A binder for this site on the putative superinfection exclusion protein B of an Escherichia coli prophage has a mixed surface to cover. Helices present aromatic rings and small alanines alongside acidic groups, while neighbouring strands and loops offer amides, further charges and an exposed tyrosine. The chemical problem is to bury the nonpolar parts while finding partners for the polar ones.

Target sequence: MTERIEVFAAQKRKSKEEKYVQDLFDSLTLGERAYLAFAVAANNQLQTEKGAHESISLLKKGLLVRRPPAVGYPDTDRFVIPESYRHECYIRFAGKADSLMDELIAQDKHGKNK

Starting nanobody (VHH): QVQLQESGGGLVQPGGSLRLSCAASGLNFRLYNASWYRQAPGKERELVATTYAPSGFTQYADSVKGRFTISRDNAKNTVSLQMNSLKPEDTAVYYCNLFNYIDDELQSYWGQGTQVTVSS

This is the structural model for those sequences.
């Protein structure tokens, strides 16, 4: 009786977690995807200008975690992809940094020339 | 091996223009942020301009805003600095710097420098 209840609760929790992750990744903008693909290419590291919009948005979504700035570059922000999301980010974004950045640049040009 | 080769320095009159280039090899250029620094005799090295790899966002020292433009060409593995309306106070050795944090290590590479002299 008790063991069956615990198994059912664990299965329900796992399904909830899977939906949360899928909804999180479905929420990503083109810019957020491009930044994550860039970070994956740099082995889950990201160093940007202070306050970069996509980096701050990803930080709020829990897909980046802050690190101290690199010595010698105090005017930059540094982040890592947290270990819990590295596998999912790799599956989705490995090898895609160039294409996503090119798409992002093209979107900006079309937006200006609408 | 990583190599950075700067070029384009020289002697110009006040109000003139120069274009500096930094050609990079031995690394995945697209992953690196790029900066130009300068150092005049007896002064500390100062940041002039930066372009960030993910966004293309650019930043400039106040003293060069509106006169200098940083750009990069990922196909040619180059970063450039267009310098217009040059002043005697722009006289310095200009250094290219490529940097990113990769594999839990700061990767930071410097060129040898190119002299810019602005004088009558």
């Amino acid at each position: 009786m008790t063991e069956r209840i615990e198994v059912f609760a664990a299965q329900k929790r796992k399904s909830k977690e899977e939906k949360y992750v899928q909804d999180l990744f479905d929420s990503l903008t083109l810019g957020e995807r491009a930044y994550l693909a860039f970070a994956v290419a740099a082995n889950n590291q990201l160093q940007t200008e202070k306050g970069a919009h996509e980096s701050i948005s990803l930080l709020k979504k829990g897909l980046l975690v802050r690190r101290p700035p690199a010595v010698g570059y105090p005017d930059t922000d540094r982040f890592v992809i947290p270990e819990s999301y590295r596998h999912e980010c790799y599956i989705r974004f490995a090898g895609k940094a160039d294409s996503l950045m090119d798409e992002l640049i093209a979107q900006d040009k079309h937006g200006k020339n609408k | 091996q990583v190599q950075l080769q700067e070029s384009g320095g020289g002697l110009v009159q006040p109000g003139g223009s120069l274009r500096l280039s930094c050609a990079a090899s031995g690394l995945n250029f697209r992953l690196y942020n790029a900066s130009w620094y300068r150092q005049a005799p007896g002064k500390e090295r100062e940041l002039v301009a930066t372009t960030y790899a993910p966004s293309g966002f650019t930043q400039y020292a106040d003293s060069v805003k509106g006169r200098f433009t940083i750009s990069r060409d990922n196909a040619k593995n180059t970063v450039s600095l267009q310098m217009n309306s040059l002043k005697p106070e722009d006289t310095a050795v200009y250094y290219c710097n490529l940097f990113n944090y990769i594999d839990d290590e700061l990767q930071s590479y410097w060129g040898q420098g190119t002299q810019v002299t602005v004088s009558s």

All structures and binding effects here are computational predictions, with no experimental measurement behind them. Residues are numbered sequentially along each chain, without an antibody numbering scheme. Every replacement is made in the binder, and each variant is built from and compared with the running best, initially the starting nanobody.

## Asn100Phe

Asn100, in CDR3, only grazes target Phe38, Ala42 and Gln47. With phenylalanine here, predicted affinity decreases sharply. The variant yields no reliable binding arrangement, so its contacts cannot be read. A plausible inference is that a lightly touching residue can still occupy a space too tight for a ring.

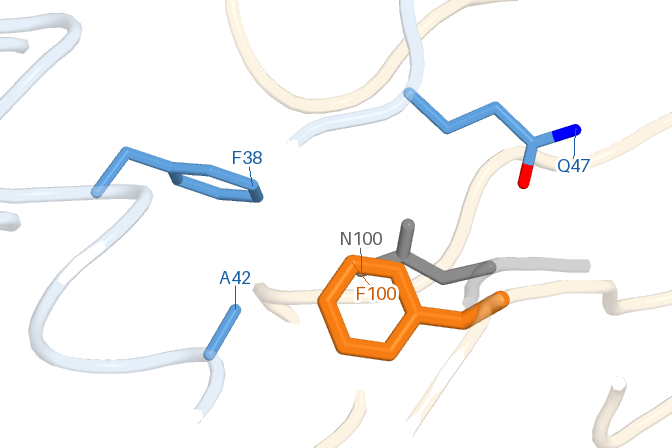
Asn100Phe beside target Phe38, Ala42 and Gln47, with the old side chain gray, the new one orange and the target's residues blue. Each close-up shows one of several predicted models, with close polar atoms joined by dashes; the text goes by what most predictions agree on, which may be fewer bonds.

## Pro54Val

In CDR2, Pro54 rests against the helical target residues Tyr35 and Phe38. The valine variant outperforms in silico and becomes the running best. Valine keeps both partners. Its compact, branched side chain may fit the two rings better, or removing proline's backbone constraint may let the loop settle.

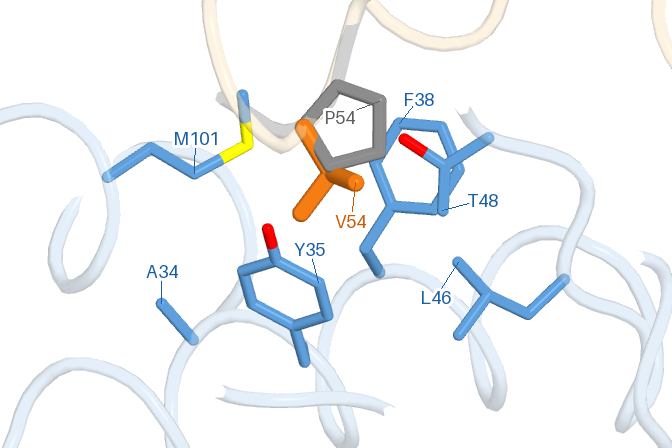
Pro54Val with target Tyr35, Phe38, Leu46 and Thr48.

## Phe99Trp

Phe99 of CDR3 lies against target Gln47 and Tyr73. Tryptophan is predicted to be tolerated, without advantage, and is not kept. It touches the same pair, while binder Val54 gains contact with target Leu46 and Thr48. Either aromatic side chain seems to serve this surface.

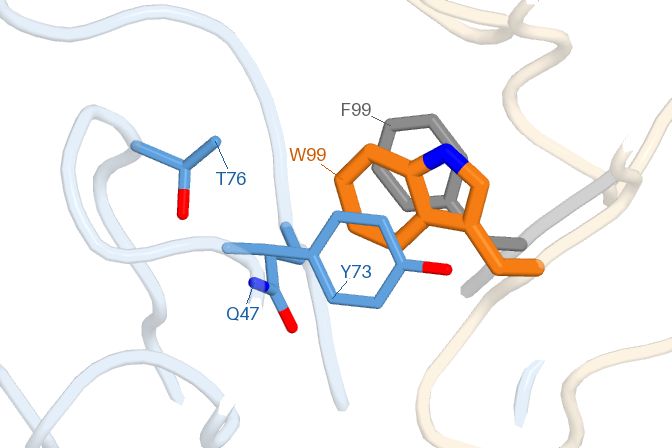
Phe99Trp with target Gln47, Tyr73 and Thr76.

## Ile102Met/Leu106Ile

Both positions are in CDR3, where Ile102 contacts target Ala42 and Leu106 contacts target Ala70 and Tyr73. Computed binding goes up, and both replacements join the running best. The new side chains retain those partners, and binder Tyr101 and Ser108 add close contact with target Gln47 and Tyr73, respectively. Reshaping the nonpolar side chains may seat the loop more snugly, although neither replacement can be credited alone.

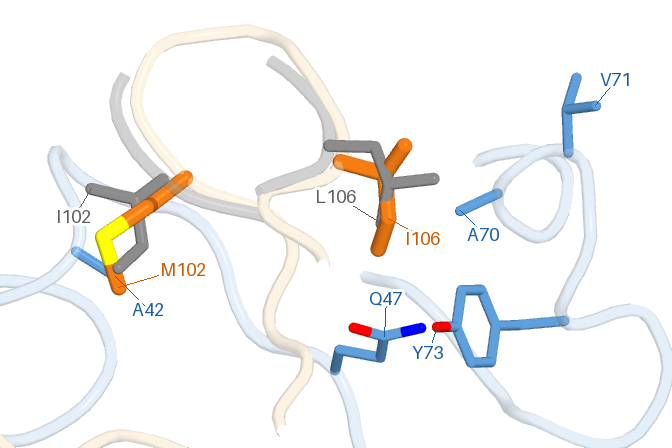
Ile102Met/Leu106Ile with target Ala42, Gln47, Ala70 and Tyr73.

## Leu31Val/Ile106Thr

Leu31 in CDR1 meets target Phe38 and Ala41, while Ile106 covers target Ala70 and Tyr73. This pair is predicted to be very damaging. Val31 adds target Ala42 to its partners, and Thr106 trades target Ala70 for a hydrogen bond to the backbone of target Val71. Binder Tyr101 loses its packing against target Gln47, and binder Asp104 its hydrogen bond to target Gln45. Smaller side chains may support the loops less well, but the cost cannot be divided between them.

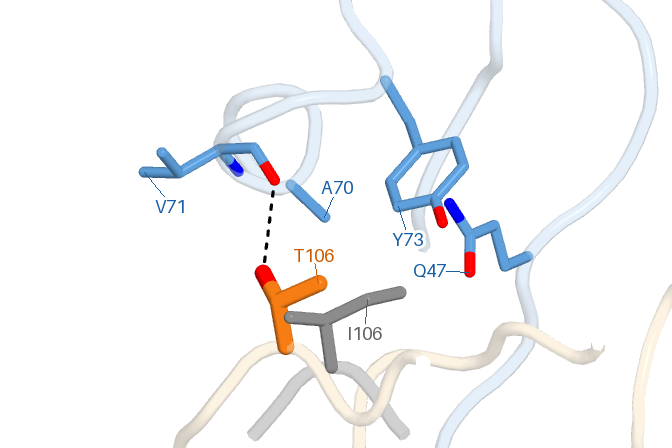
The Ile106Thr replacement with target Ala70, Val71 and Tyr73.

## Met102Phe/Ile106Glu

Met102 touches target Ala42, and Ile106 lies on the target's Ala70 and Tyr73. The variant underperforms in silico by a wide margin. Those contacts persist, and Glu106 even hydrogen-bonds to the backbone of target Gly72, but binder Tyr101 loses its backbone hydrogen bond to target Gln47. A charge on a nonpolar patch, a rigid ring at 102, or both may displace the loop.

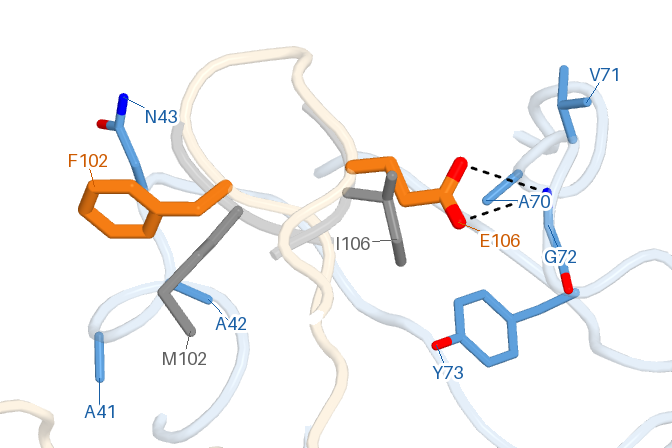
Met102Phe/Ile106Glu with target Ala42, Ala70, Gly72 and Tyr73.

## Phe57Lys

Phe57 in CDR2 leans on Glu49, an acidic loop residue of the target. Predicted affinity increases with lysine, which is carried into the running best. Lys57 lies against the same glutamate. No salt bridge is modelled, but a positive side chain probably suits this negative neighbour better than a benzene ring does.

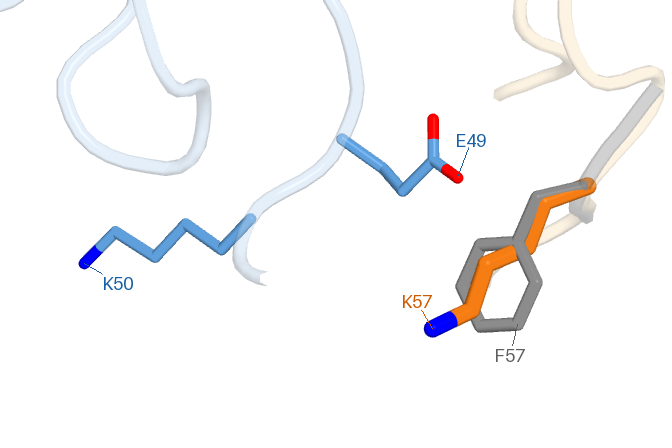
Phe57Lys with target Glu49 and Lys50.

## Asp104Gln

The CDR3 residue Asp104 hydrogen-bonds to target Gln45. Computed binding is essentially unchanged with glutamine, so aspartate stays. Gln104 only brushes its former partner, while binder Phe99 picks up target Thr76. The hydrogen bond appears dispensable, or its loss is offset.

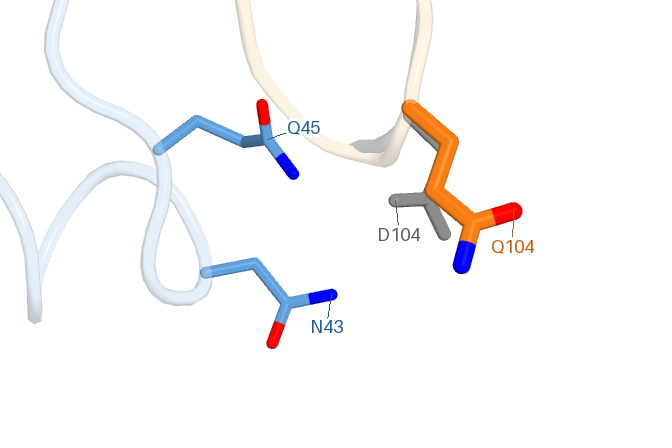
Asp104Gln with target Asn43 and Gln45.

## Asn28Asp

Asn28 in CDR1 makes no persistent contact with the target. Aspartate here is expected to hurt. It makes no lasting contact either, so the interface offers no direct explanation. An effect on loop shape or long-range charge is possible.

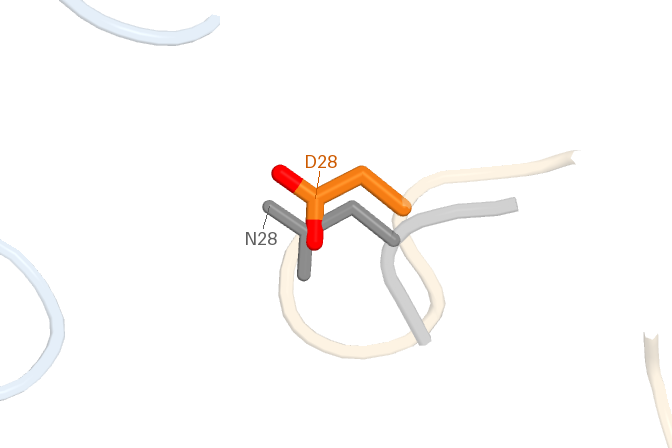
Asn28Asp, with no target residue near enough to be drawn.

## Arg30Gln/Tyr52Gly

Arg30 in CDR1 forms salt bridges with target Asp98 and Asp102, and Tyr52 in CDR2 spans target Thr48, Glu49 and Thr76. Computed binding goes down steeply, and no dependable complex emerges. Removing a charged anchor and a broad aromatic surface together probably leaves too little to position the binder, though their separate contributions are unknown.

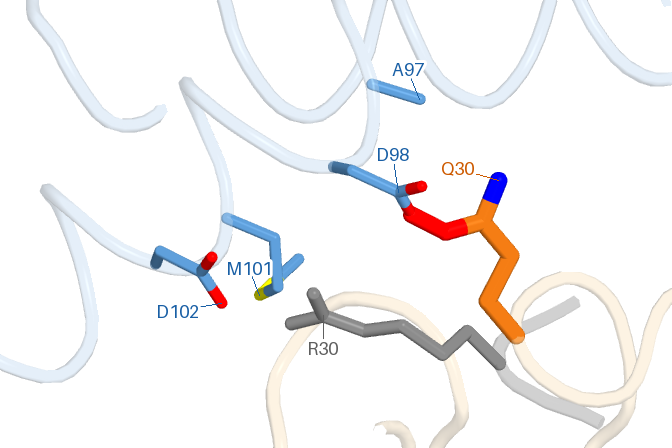
The Arg30Gln replacement with target Asp98, Met101 and Asp102.

## Ala53Glu

Ala53 of CDR2 sits against target Phe38. Predicted affinity decreases with glutamate. The Phe38 contact remains and binder Val54 reaches target Met101, but binder Asn33 loses its hydrogen bond to the backbone of target Gln47. A longer, charged side chain beside the ring probably nudges the binder out of position.

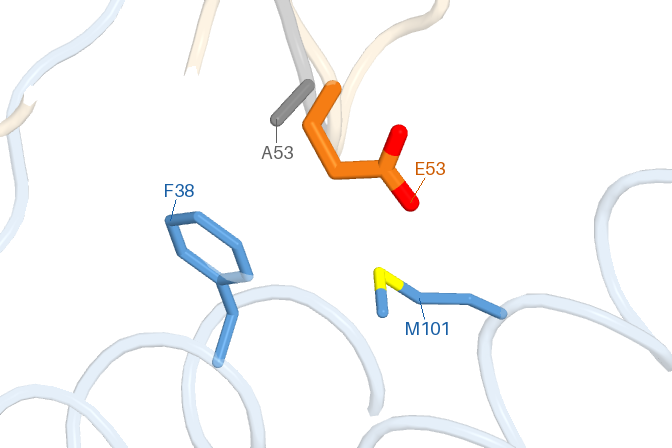
Ala53Glu with target Phe38 and Met101.

## Ser55Tyr

Ser55, also in CDR2, hydrogen-bonds to target Glu49. The tyrosine variant underperforms in silico. Its ring reaches target Tyr35, Leu104 and Asp108, with a hydrogen bond to the last. The Glu49 bond disappears, as does the bond from binder Asn33 to target Gln47, and the new surface apparently does not repay these losses.

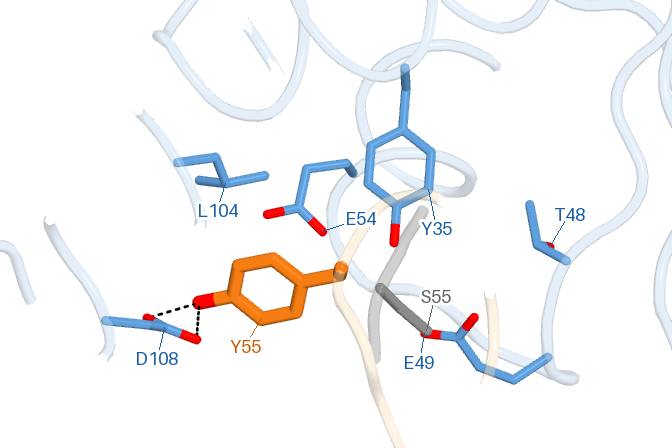
Ser55Tyr with target Tyr35, Glu49, Leu104 and Asp108.

## Tyr101Ser/Asp104Gly

Tyr101 in CDR3 lies across target Gln45, Gln47, Ala70 and Arg78, and its backbone hydrogen-bonds to Gln47. Asp104 bonds to target Gln45. Together the replacements are predicted to be damaging. Ser101 keeps the Gln47 interactions and hydrogen-bonds to target Gln45 and Arg78, but gives up Ala70, while Gly104 makes only glancing contact. Lost aromatic coverage, added loop flexibility, or both may be responsible.

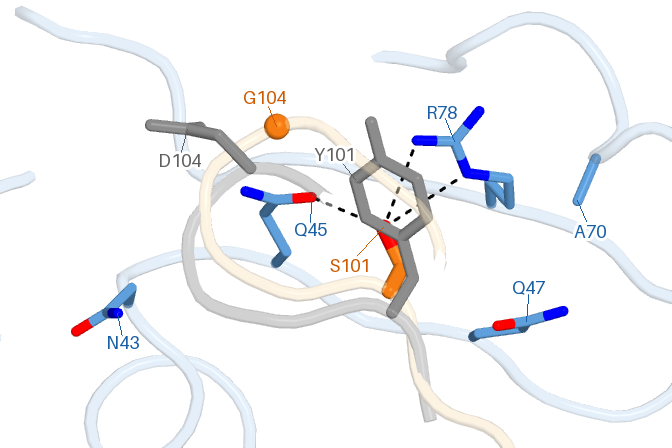
Tyr101Ser/Asp104Gly with target Gln45, Gln47, Ala70 and Arg78.

## Ser108Phe

Ser108 of CDR3 nestles against target Tyr73 and hydrogen-bonds to it. Phenylalanine is expected to hurt considerably. The new ring makes scant contact with Tyr73 and cannot supply the hydrogen bond. A small hydroxyl-bearing side chain seems to suit this tyrosine better than another ring.

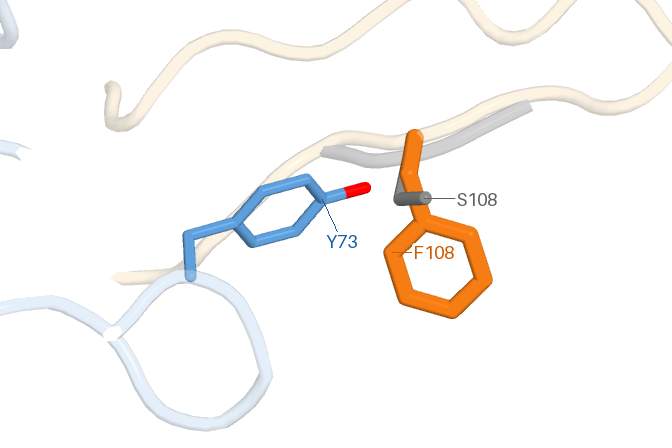
Ser108Phe with target Tyr73.

## Asn100Glu/Met102Phe

Asn100 skims target Phe38, Ala42 and Gln47, while Met102 rests on Ala42. Predicted affinity decreases greatly. Glu100 makes only faint contacts and Phe102 stays on target Ala42, but the intervening binder Tyr101 loses both its packing and its backbone hydrogen bond with target Gln47. Enlarging both neighbours may lever it away from the target strand.

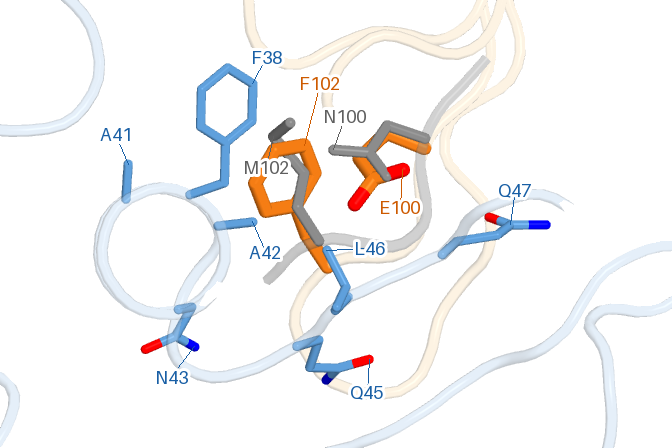
Asn100Glu/Met102Phe with target Phe38, Ala42, Leu46 and Gln47.

## Met102Phe

Here Met102, the partner of target Ala42, is replaced alone. Computed binding goes down. Phenylalanine retains the contact, so the cause is not evident, though a flexible chain may fit better than a flat ring. The loss is smaller than in either double variant containing Phe102, suggesting that Glu106 and Glu100 each added a penalty.

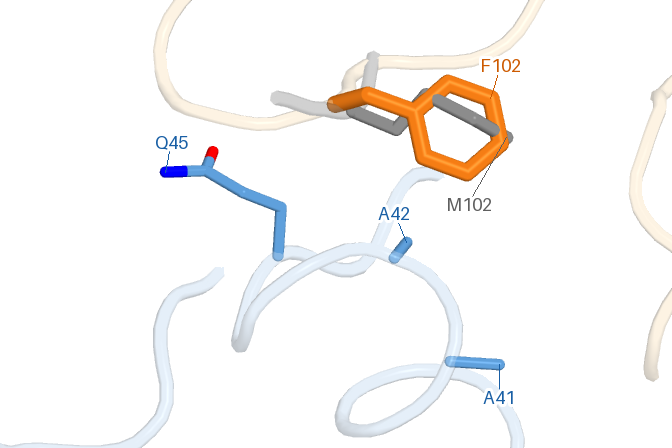
Met102Phe with target Ala41, Ala42 and Gln45.

## Val54Tyr

Val54 contacts the rings of target Tyr35 and Phe38. The tyrosine variant underperforms markedly in silico. Tyr54 adds target Ala34, Glu54 and Met101 and hydrogen-bonds to the backbone of target Gly31, yet binder Arg30 loses its salt bridge to target Asp102. Taken with the earlier gain over proline, this suggests a site suited to a compact nonpolar residue, where extra bulk shifts the binder.

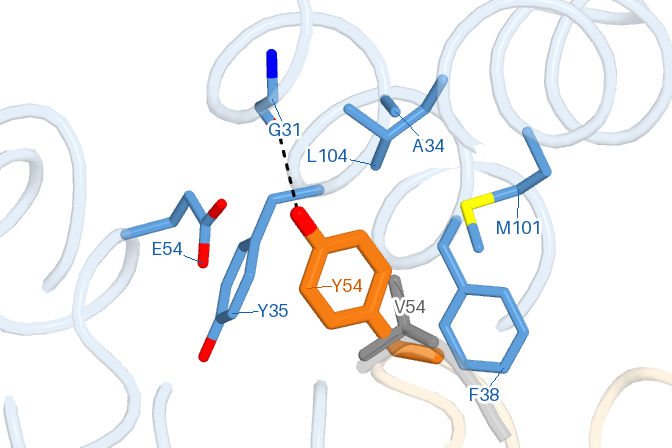
Val54Tyr with target Gly31, Ala34, Tyr35, Phe38, Glu54 and Met101.

## Tyr52Phe

Tyr52 covers target Thr48, Glu49 and Thr76. Phenylalanine is predicted to be tolerated, with no real gain, and tyrosine is retained. All the same partners remain, which suggests that the ring makes the useful contact and the hydroxyl adds little.

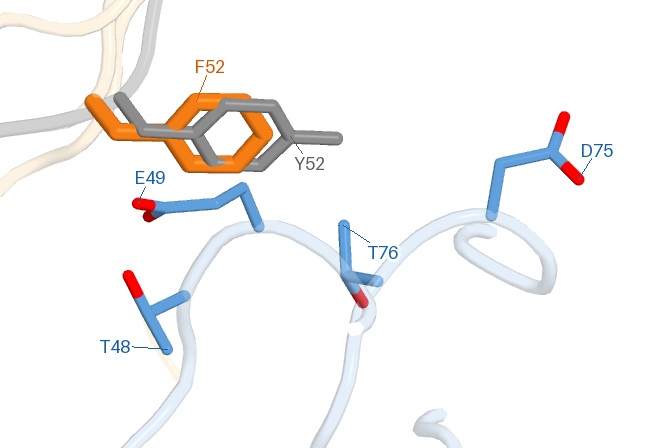
Tyr52Phe with target Thr48, Glu49 and Thr76.

## Asn100Met/Tyr101Leu

Asn100 lightly contacts target Phe38, Ala42 and Gln47, and Tyr101 spreads over target Gln45, Gln47, Ala70 and Arg78. The combination is predicted to be severely damaging, and no trustworthy binding geometry is found. The two effects cannot be separated, but crowding at 100 would fit the results with phenylalanine and glutamate there.

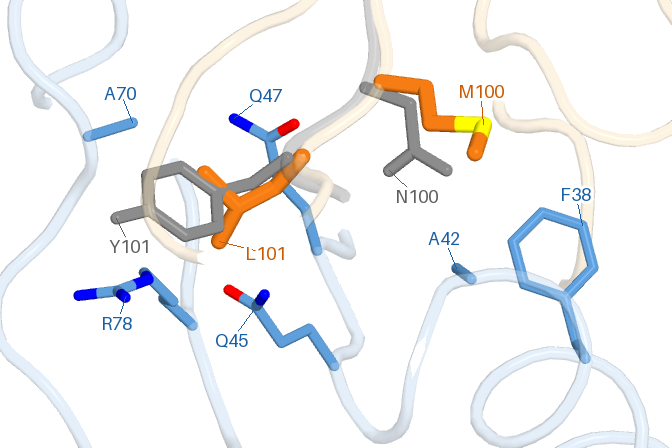
Asn100Met/Tyr101Leu with target Phe38, Gln45, Gln47, Ala70 and Arg78.

## The resulting design

The best design overall carries Pro54Val, Phe57Lys, Ile102Met and Leu106Ile. Its predicted affinity is far higher than that of the starting nanobody, and its interface is modelled with confidence.

Final sequence: QVQLQESGGGLVQPGGSLRLSCAASGLNFRLYNASWYRQAPGKERELVATTYAVSGKTQYADSVKGRFTISRDNAKNTVSLQMNSLKPEDTAVYYCNLFNYMDDEIQSYWGQGTQVTVSS

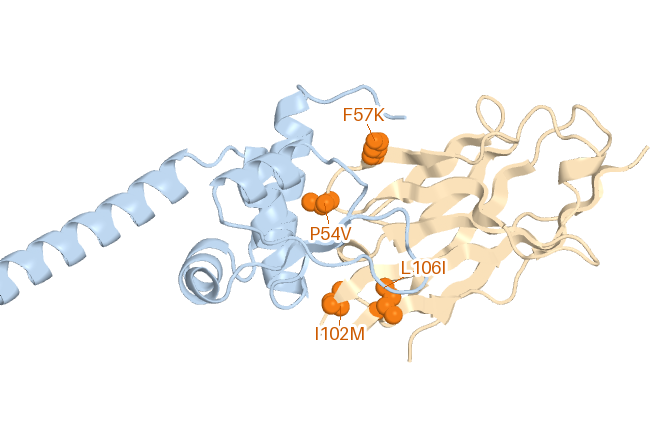
The final complex, with the target pale blue, the binder pale orange and the side chains that differ from the start as orange spheres.

## What the target wants

Against the target's Tyr35 and Phe38, the predictions favor compact nonpolar binder residues, Ala53 and Val54. Near target Glu49 they favor a small hydrogen-bonding residue at binder position 55, lysine at 57 and an aromatic ring at 52. Binder Arg30, paired with target Asp98 and Asp102, and Leu31, against target Phe38, appear worth keeping, though neither was replaced alone.

In CDR3, the predictions favor aromatic side chains at 99 and 101, aliphatic ones at 102 and 106, and serine at 108 beside target Tyr73. The hydrogen bonds from binder Asn33 and the Tyr101 backbone to target Gln47 should be preserved, since one or the other is lost in several variants with weaker computed binding.

The replacements to avoid are larger residues at binder position 100, aromatic rings at 54, 55, 102 and 108, and acidic groups at 28, 53 and probably 106. On this surface, new contacts are generally not predicted to help when they come at the expense of established ones.